# Mutating a minibinder against a STAS domain-containing protein

Our target is a STAS domain-containing protein from Terriglobus albidus.

Target sequence: MTPMSIRKRAVNILQLPGQISSSSHAEILRRLKLAVQSGHPRFVLDCSRIEVMGAEEIQFILSCLEEAMKHNGDVRLAAVTPEARAVLQNAGISRLFEIYGSTESAIHSYQVRPASMAPLYSETAETQPDSEYAA

Starting binder: MSPEDRRGLRELERELARALRDYERRHRAARTPRERRRVRRENVFEPLVAAVQGALRSGLEAAQQEIAELFSAFLDAVDAVS

Predicted structure:
Amino acid sequence: MTPMSIRKRAVNILQLPGQISSSSHAEILRRLKLAVQSGHPRFVLDCSRIEVMGAEEIQFILSCLEEAMKHNGDVRLAAVTPEARAVLQNAGISRLFEIYGSTESAIHSYQVRPASMAPLYSETAETQPDSEYAA
Amino acid sequence: MSPEDRRGLRELERELARALRDYERRHRAARTPRERRRVRRENVFEPLVAAVQGALRSGLEAAQQEIAELFSAFLDAVDAVS
């Protein structure tokens, strides 16, 4: 049913619950680690259900990013609410993530910018699709 | 700000300063795009992610603005080297 095998680069899409408990943190991270070990270290986290971005949610997305980066992957965030976006900015960590308005845009970003390095992103662009950088 | 928060902030600043020195040295020595990507991952992103997670676990919320300023300054310095 899910045509991930048809895509040129397999992208794992995870819809996050509105709150991350210690048990859901461990369970989801374990599944992410298995996907990484299978050679699929590219992720989109759908954040649309997160209304309050607290310390547990921040710790979780950072753990995901750390794991994906160890295997030359990335974690890109989708559908982050304005309030949650402000929390990430005020914590000084928004520059660690590519953030997109929709999961579709985030998924597409891996076709345009497949590199696994977590770049320092410009605050003025949803992506950074300069052809010079995409080479 | 409590003495524990101040001590934690100083430790964080020291760790980021070390990471920046390592980045500057290894960035200058990197010869290939693959090596430069590895250097940025190991000496910029991993130390920063670890620092953020450590600050959150230590409950340095009273110093959140100072921590965010440290992270911003660190990333600005990385950009200047790059």
């Amino acid at each position: 049913m899910t045509p991930m095998s048809i895509r040129k680069r397999a992208v794992n899409i995870l819809q996050l619950p509105g709150q991350i408990s210690s048990s859901s943190h461990a369970e989801i991270l374990r599944r992410l680690k298995l996907a990484v070990q299978s050679g699929h270290p590219r992720f989109v986290l759908d954040c649309s259900r997160i209304e309050v971005m607290g310390a547990e949610e921040i710790q979780f997305i950072l753990s995901c990013l750390e794991e994906a980066m160890k295997h030359n992957g990335d974690v890109r965030l989708a559908a982050v609410t304005p309030e949650a976006r402000a929390v990430l900015q005020n914590a000084g960590i928004s520059r660690l993530f590519e953030i997109y308005g929709s999961t579709e845009s985030a998924i597409h970003s891996y076709q345009v910018r497949p590199a696994s390095m977590a770049p320092l992103y410009s605050e003025t662009a949803e992506t950074q699709p300069d052809s010079e950088y995409a080479a | 700000m409590s003495p524990e928060d101040r001590r934690g902030l100083r430790e964080l600043e020291r760790e980021l300063a070390r990471a920046l020195r390592d980045y500057e040295r290894r960035h200058r020595a990197a010869r290939t795009p693959r090596e430069r990507r590895r250097v940025r991952r190991e000496n910029v992103f991993e130390p920063l992610v670890a620092a953020v997670q450590g600050a959150l676990r230590s409950g340095l919320e009273a110093a959140q603005q100072e921590i965010a300023e440290l992270f911003s300054a660190f990333l600005d310095a990385v950009d200047a080297v790059s």

Every structure and binding outcome we discuss is a computational prediction, not a measurement.

## Variant 1

We begin with Arg37Phe/Phe45Tyr/Phe71Asp, whose predicted effect on binding is strongly unfavorable. In the starting binder, Arg37 on helix 2 meets the target's Met117, Phe45 rests against its Met69, Leu96 and Pro119, and Phe71 on helix 3 grazes its Ala91. Adding polar groups beside greasy surfaces may be costly, but the variant has no reliable placement to inspect.

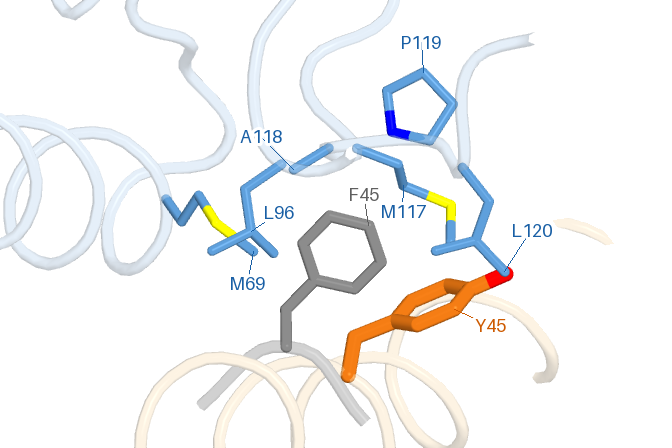
Phe45Tyr, overlaid on the earlier pose near target Met69, Leu96 and Pro119, with the old side chain gray, the new one orange and target residues blue. Here and below, any dashes link polar atoms that lie close in one sampled model; some don't hold up in repeat predictions, and the text doesn't count them.

## Variant 2

The binder bearing Phe45Gln/Gln53Asn/Leu75Ile is predicted to stick less well than the running best. Gln45 keeps only the target's Met69, the shorter Asn53 drops a hydrogen bond to its Ser63, and Ile75 on helix 3 loses its Leu120. Thinner nonpolar contact is a plausible cause.

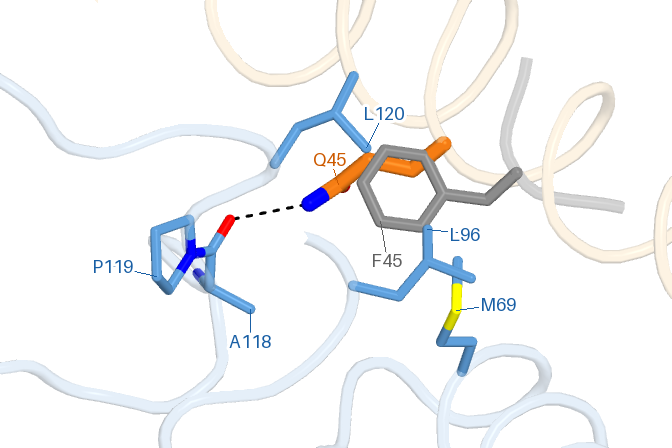
Phe45Gln beside target Met69, Leu96 and Pro119.

## Variant 3

Predicted binding by Arg36Gln/Arg40Lys/Leu56Glu resembles that of the running best. Along helix 2, Gln36 now brushes the target's Met117, Lys40 leaves that residue, and Glu56 gives up leucine's contacts with target Ile58 and Gln59. Those contacts seem dispensable here, and we keep the starting design.

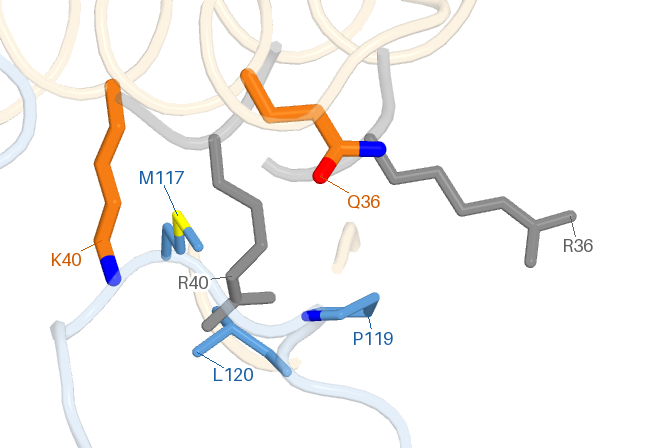
Arg40Lys and Arg36Gln near target Met117, Pro119 and Leu120.

## Variant 4

We flag Arg41Gly/Glu46Asp/Ala68Leu for a large predicted affinity loss. Arg41 lay against the target's Met69, Ala68 on helix 3 met its Ala91, and Glu46 had no steady partner. Glycine removes a side chain and may loosen helix 2, though without a dependable pose we are guessing.

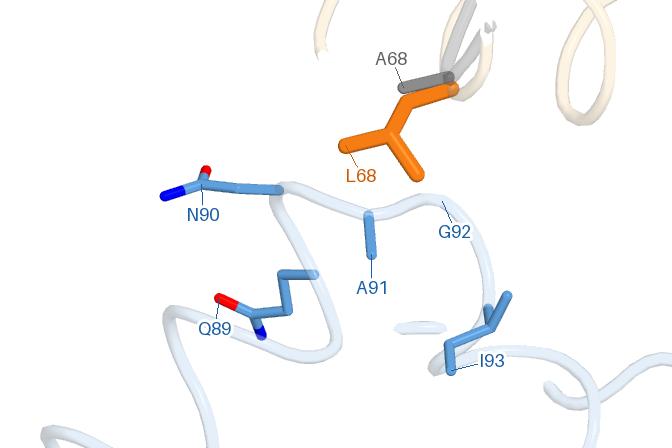
Ala68Leu, overlaid on the earlier pose near target Asn90, Ala91 and Gly92.

## Variant 5

For Phe45Trp/Ala68Ser/Asp76Ser, the computed effect on binding is unfavorable. Trp45 keeps phenylalanine's partners, and Ser68 trades contact with the target's Ala91 for a hydrogen bond to its Asn90 backbone. Ser76, on helix 3, forfeits the salt bridge to target Arg95, which may be the expensive part.

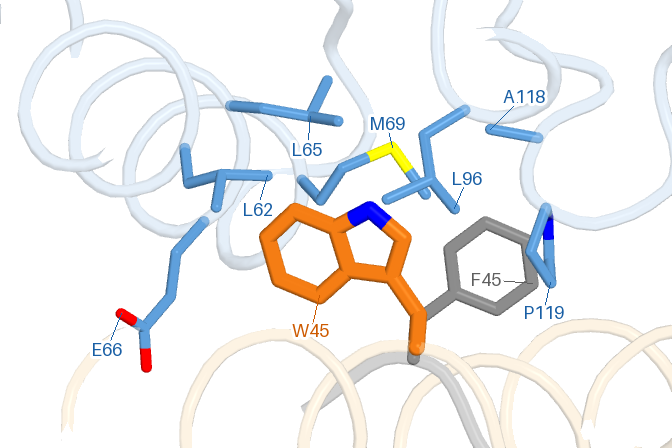
Phe45Trp beside target Met69, Leu96 and Pro119.

## Variant 6

With Pro33Arg/Gln53Asn/Gly54Ala, the binder is expected to stick better than the running best. The mutated sites hardly explain it: positions 33 and 54 have no steady target contact before or after, and Asn53 loses the bond to target Ser63. Perhaps replacing proline and glycine steadies helix 2. Elsewhere, the binder's Arg37 gains a hydrogen bond to target Asn72, while its Ala68 and Phe71 settle against target Asn90 and Ala91. We carry all three mutations forward.

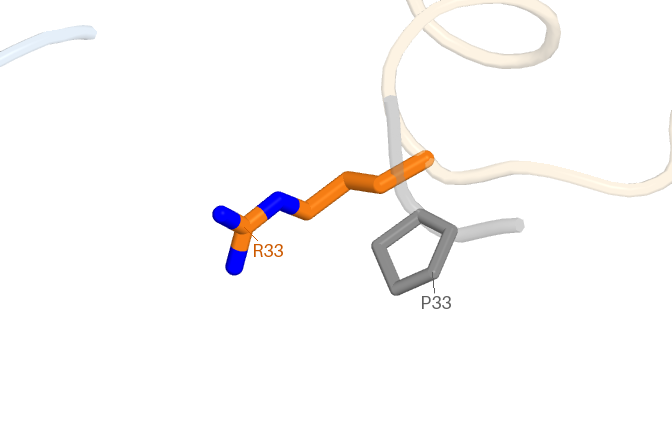
Pro33Arg, with no target residue close enough to draw.

## Variant 7

Modelled binding by Phe45Leu/Phe71Trp/Leu75Asn falls far behind the running best. Phe45 covered the target's Leu65, Glu66, Met69 and Leu96, Phe71 its Ala91 and Gly92, and Leu75 its Arg95. Reshaping all of these together may be too disruptive, and no trustworthy complex emerges.

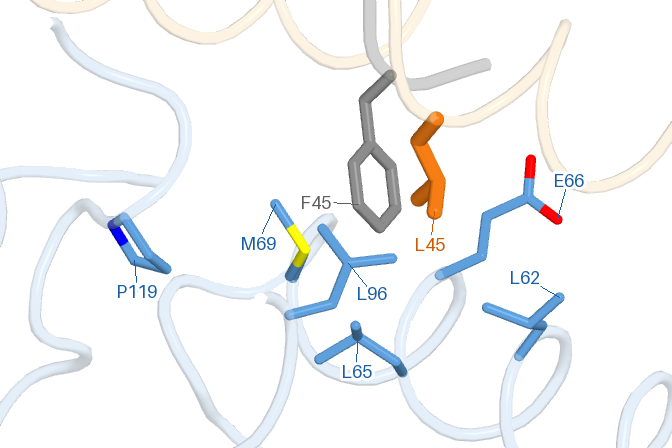
Phe45Leu near target Leu65, Glu66, Met69 and Leu96.

## Variant 8

Leu48Ile/Ala68Val/Ser72Asn earns a flag for a predicted drop in affinity. On helix 3, Val68 adds contact with the target's Gly92, and Asn72 hydrogen bonds to its Arg95. But Ile48 on helix 2 mostly lets go of target Leu96, and the binder's Phe71 slips off target Ala91. These nonpolar losses apparently outweigh the gains.

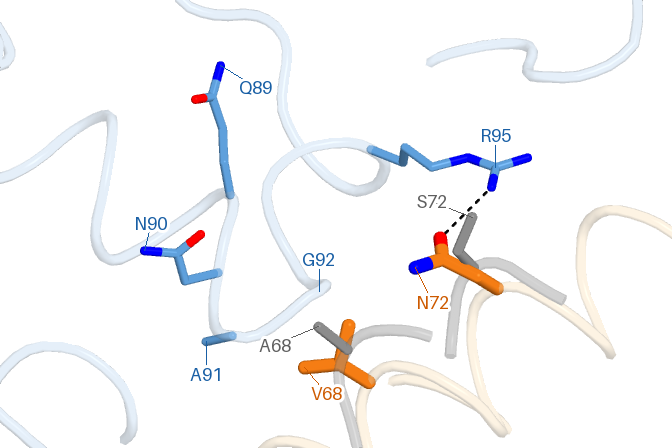
Ala68Val and Ser72Asn near target Asn90, Gly92 and Arg95.

## Variant 9

The predicted effect of Phe45Leu/Gln64His/Phe71Val on binding is unfavorable. The pose shifts, Leu45 retains only the target's Met69, and Val71 just skims its Gly92. His64 on helix 3, like the glutamine, only brushes target Asn90. Shrinking both aromatic side chains probably leaves too little surface covered.

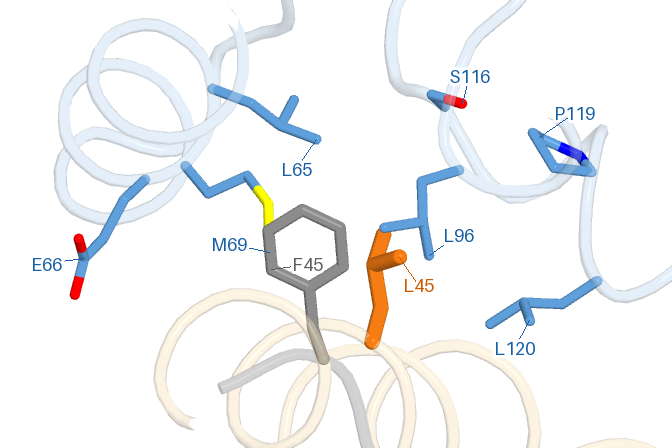
Phe45Leu beside target Leu65, Met69 and Leu96.

## Variant 10

The binder bearing Arg40Met/Arg41Trp/Val49Tyr should, by prediction, stick far worse than the running best. The arginines only grazed the target's Leu120 and Met69, while Val49 on helix 2 sat against its Leu62. Bulky rings may crowd this face, but the placement is too uncertain to tell.

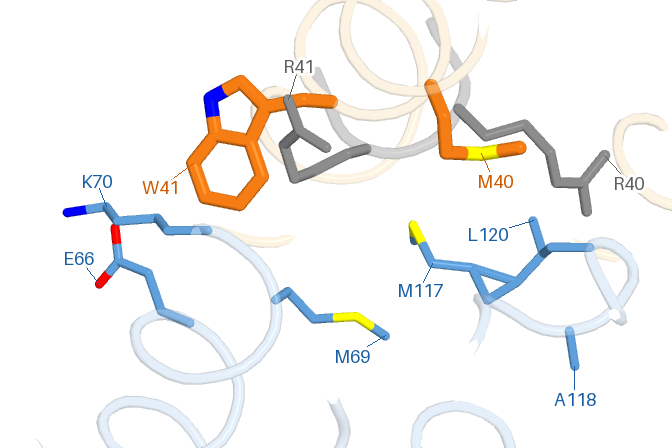
Arg40Met and Arg41Trp near target Glu66, Met69 and Leu120.

## Variant 11

Computed binding by Asn53Arg/Gln64His/Phe71Lys trails the running best. Where asparagine hardly reached, Arg53 hydrogen bonds to the target's Gln59 and Ser63 and forms a salt bridge with its Glu66. His64 changes little, and Lys71 swaps ring contact with target Ala91 for a backbone hydrogen bond. The binder's Arg37 and Ala68 also lose contacts. Notice that new polar bonds need not add up to a better design.

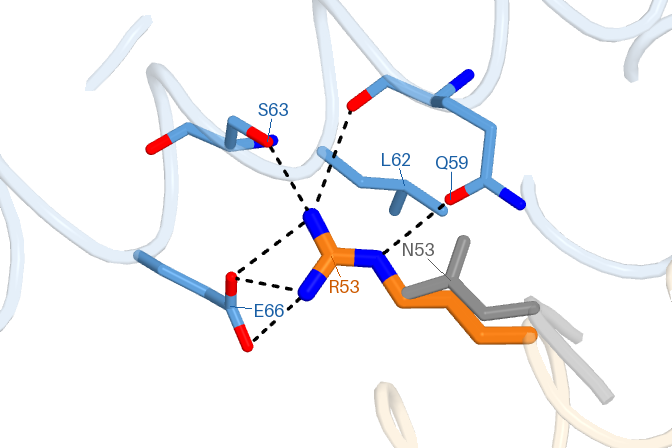
Asn53Arg beside target Gln59, Leu62, Ser63 and Glu66.

## Variant 12

We flag Arg40Leu/Val49Asn/Leu56Asn for a predicted affinity loss. Leu40 finds the target's Tyr121, and the asparagines add hydrogen bonds to its Glu66 and Gln59. However, the binder shifts, and helix 3 loses contacts with target Asn90 and Ala91, along with Asp79's salt bridge to target Arg95. Gains on one helix seem to cost the other.

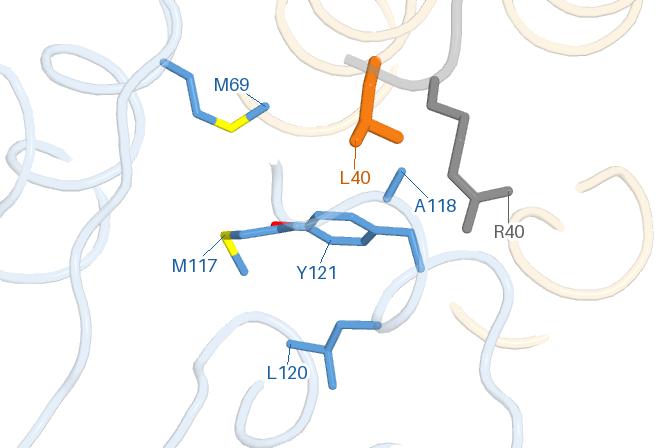
Arg40Leu near target Met117, Leu120 and Tyr121.

## Variant 13

For Arg37Lys/Leu48Ala/Leu75Met, the modelled effect on binding is strongly unfavorable. Lys37 bonds to the target's Leu120 backbone instead of its Asn72, Met75 stays against its Arg95, and little Ala48 no longer reaches its Leu96. In a shifted pose, the binder's Phe71 moves from target Ala91 to Leu96, perhaps filling the vacancy at the expense of its earlier grip.

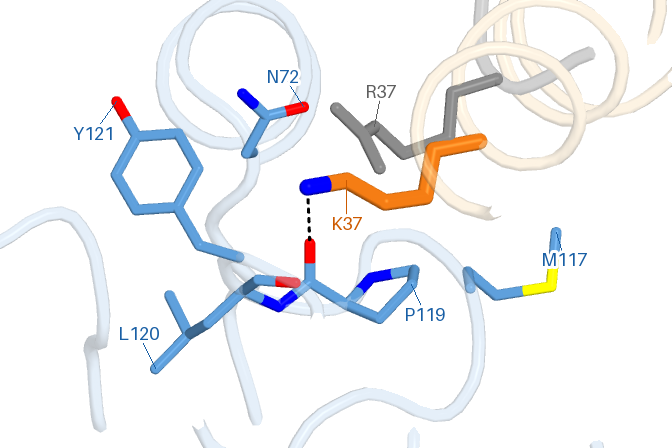
Arg37Lys near target Asn72, Leu120 and Tyr121.

## Variant 14

With Phe45Leu/Gln64His/Ala68Tyr, the binder is predicted to stick far better than the running best. The pose shifts, and Tyr68 reaches the target's Ile58, Val87 and Ala91, a nonpolar patch suited to a ring, where alanine met only Asn90. Leu45 leaves target Met69 and Leu96 to lie along Leu62, Leu65 and Glu66, and His64 has no steady partner.

Recall that variant 9 also had Leu45 and His64. That points toward the tyrosine, although variant 9 lacked Phe71, so the comparison is imperfect. All three mutations go forward.

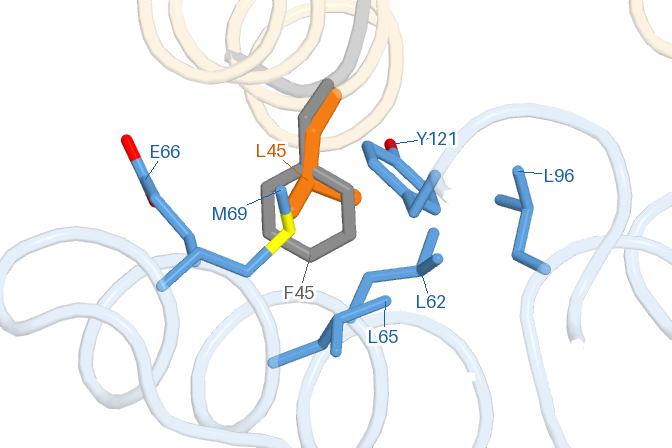
Phe45Leu near target Leu62, Leu65 and Glu66, with the old binder overlaid on the new pose.

## Variant 15

Predicted binding by Arg33Asn/Leu45Glu/Phe71Arg lags far behind the running best, with no credible docking. Arg33 only grazed the target's Glu123. More likely culprits are the new charges: Glu45 would face target Leu62, Leu65 and the like-charged Glu66, and Arg71 replaces the ring on target Ala91.

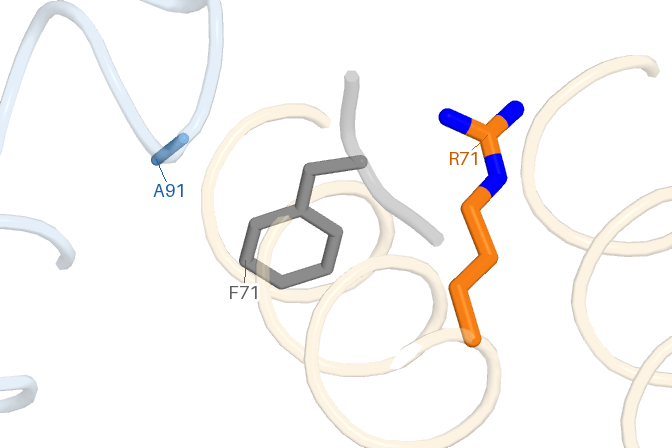
Phe71Arg, overlaid on the earlier pose beside target Ala91.

## Variant 16

Arg37His/Leu45Val/Glu46Val gets a flag for a predicted affinity gain. His37 stays against the target's Met69 and Asn72, moving its hydrogen bond from the Gly73 backbone to that of Met69. Val45 keeps target Leu65 and Glu66 but releases Leu62. Val46 removes a negative charge beside target Glu66, which now forms a salt bridge with the binder's Arg41. Relieved repulsion is an attractive explanation, though untested alone. We keep all three.

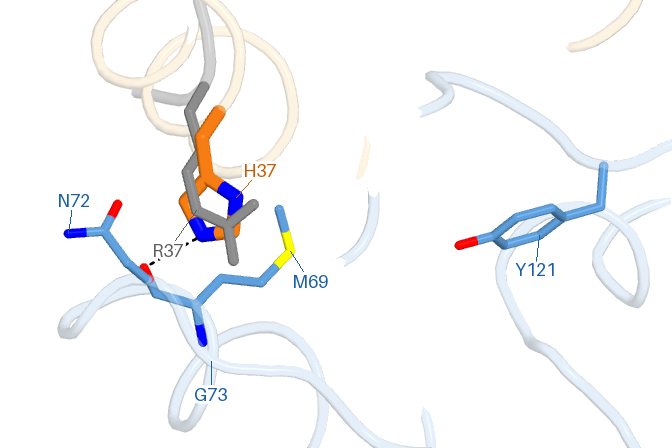
Arg37His beside target Met69, Asn72 and Gly73.

## Variant 17

The computed effect of His37Arg/Phe71Leu/Ser72His on binding is strongly unfavorable. His72 hydrogen bonds to the target's Asn90 and Gly92 backbone, which serine only brushed. But Arg37 loses the bond to target Met69, Leu71 scarcely reaches target Ala91, and Arg41's salt bridge disappears. The new bonds apparently cannot compensate.

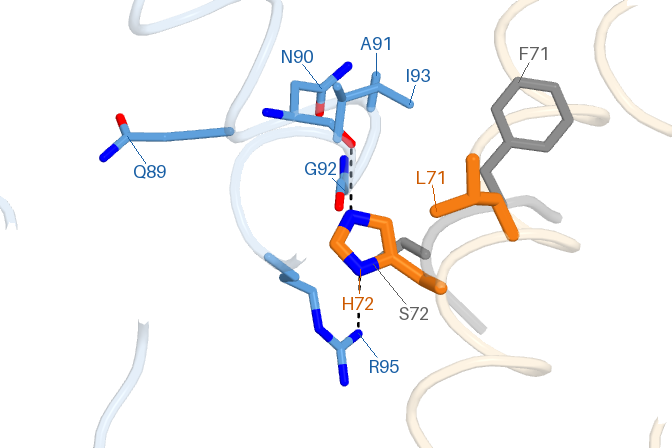
Ser72His and Phe71Leu near target Asn90, Ala91 and Gly92.

## Variant 18

The binder bearing Arg34Ala/Leu48Gln/Tyr68Arg is expected to stick far worse than the running best, and finds no convincing position. Arg34 and Leu48 touched the target only lightly, whereas Tyr68 lay against its Ile58 and Ala91. A charge probably suits that patch poorly, though Gln48 could also unsettle the binder.

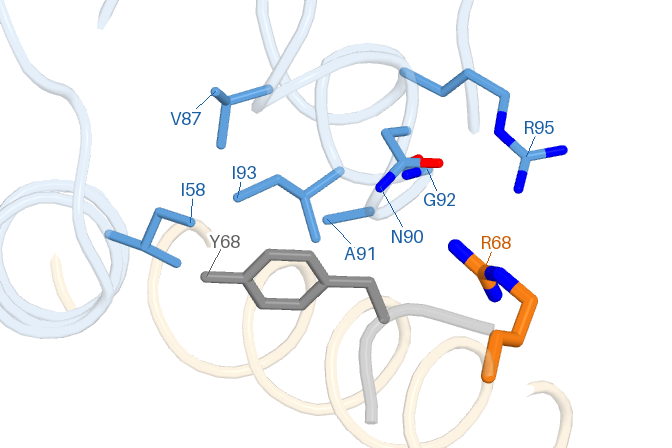
Tyr68Arg, overlaid on the earlier pose near target Ile58, Val87 and Ala91.

## What this target wants

Our best design is variant 16, with a confidently modelled interface and far better predicted binding than the start. It carries Pro33Arg/Arg37His/Phe45Val/Glu46Val/Gln53Asn/Gly54Ala/Gln64His/Ala68Tyr.

Final binder: MSPEDRRGLRELERELARALRDYERRHRAARTRRERHRVRRENVVVPLVAAVNAALRSGLEAAHQEIYELFSAFLDAVDAVS

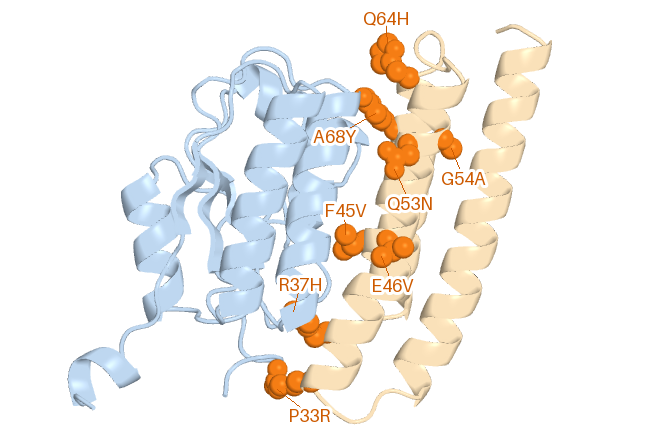
The final complex, with the target pale blue, the binder pale orange and side chains that differ from the start as orange spheres.

Since mutations always came in groups, each preference is an inference. On binder helix 3, the predictions favor Tyr68 against the target's Ile58 and Ala91, with Phe71 also on Ala91. Every variant replacing Phe71 fared worse. They also favor keeping Leu75 and the negative Asp76 beside target Arg95.

On helix 2, they favor compact nonpolar side chains at 45, 46 and 49, facing the target's Leu62, Leu65 and Glu66, and keeping Leu48 even though its contact becomes slight. His37 offers a hydrogen bond to the target's Met69 backbone, Arg40 one to its Leu96 backbone, and Arg41 a positive partner for its Glu66.

Finally, the predictions argue against negative charge near target Glu66, against charged residues at binder positions 45, 68 and 71, and against trading nonpolar contact for extra hydrogen bonds.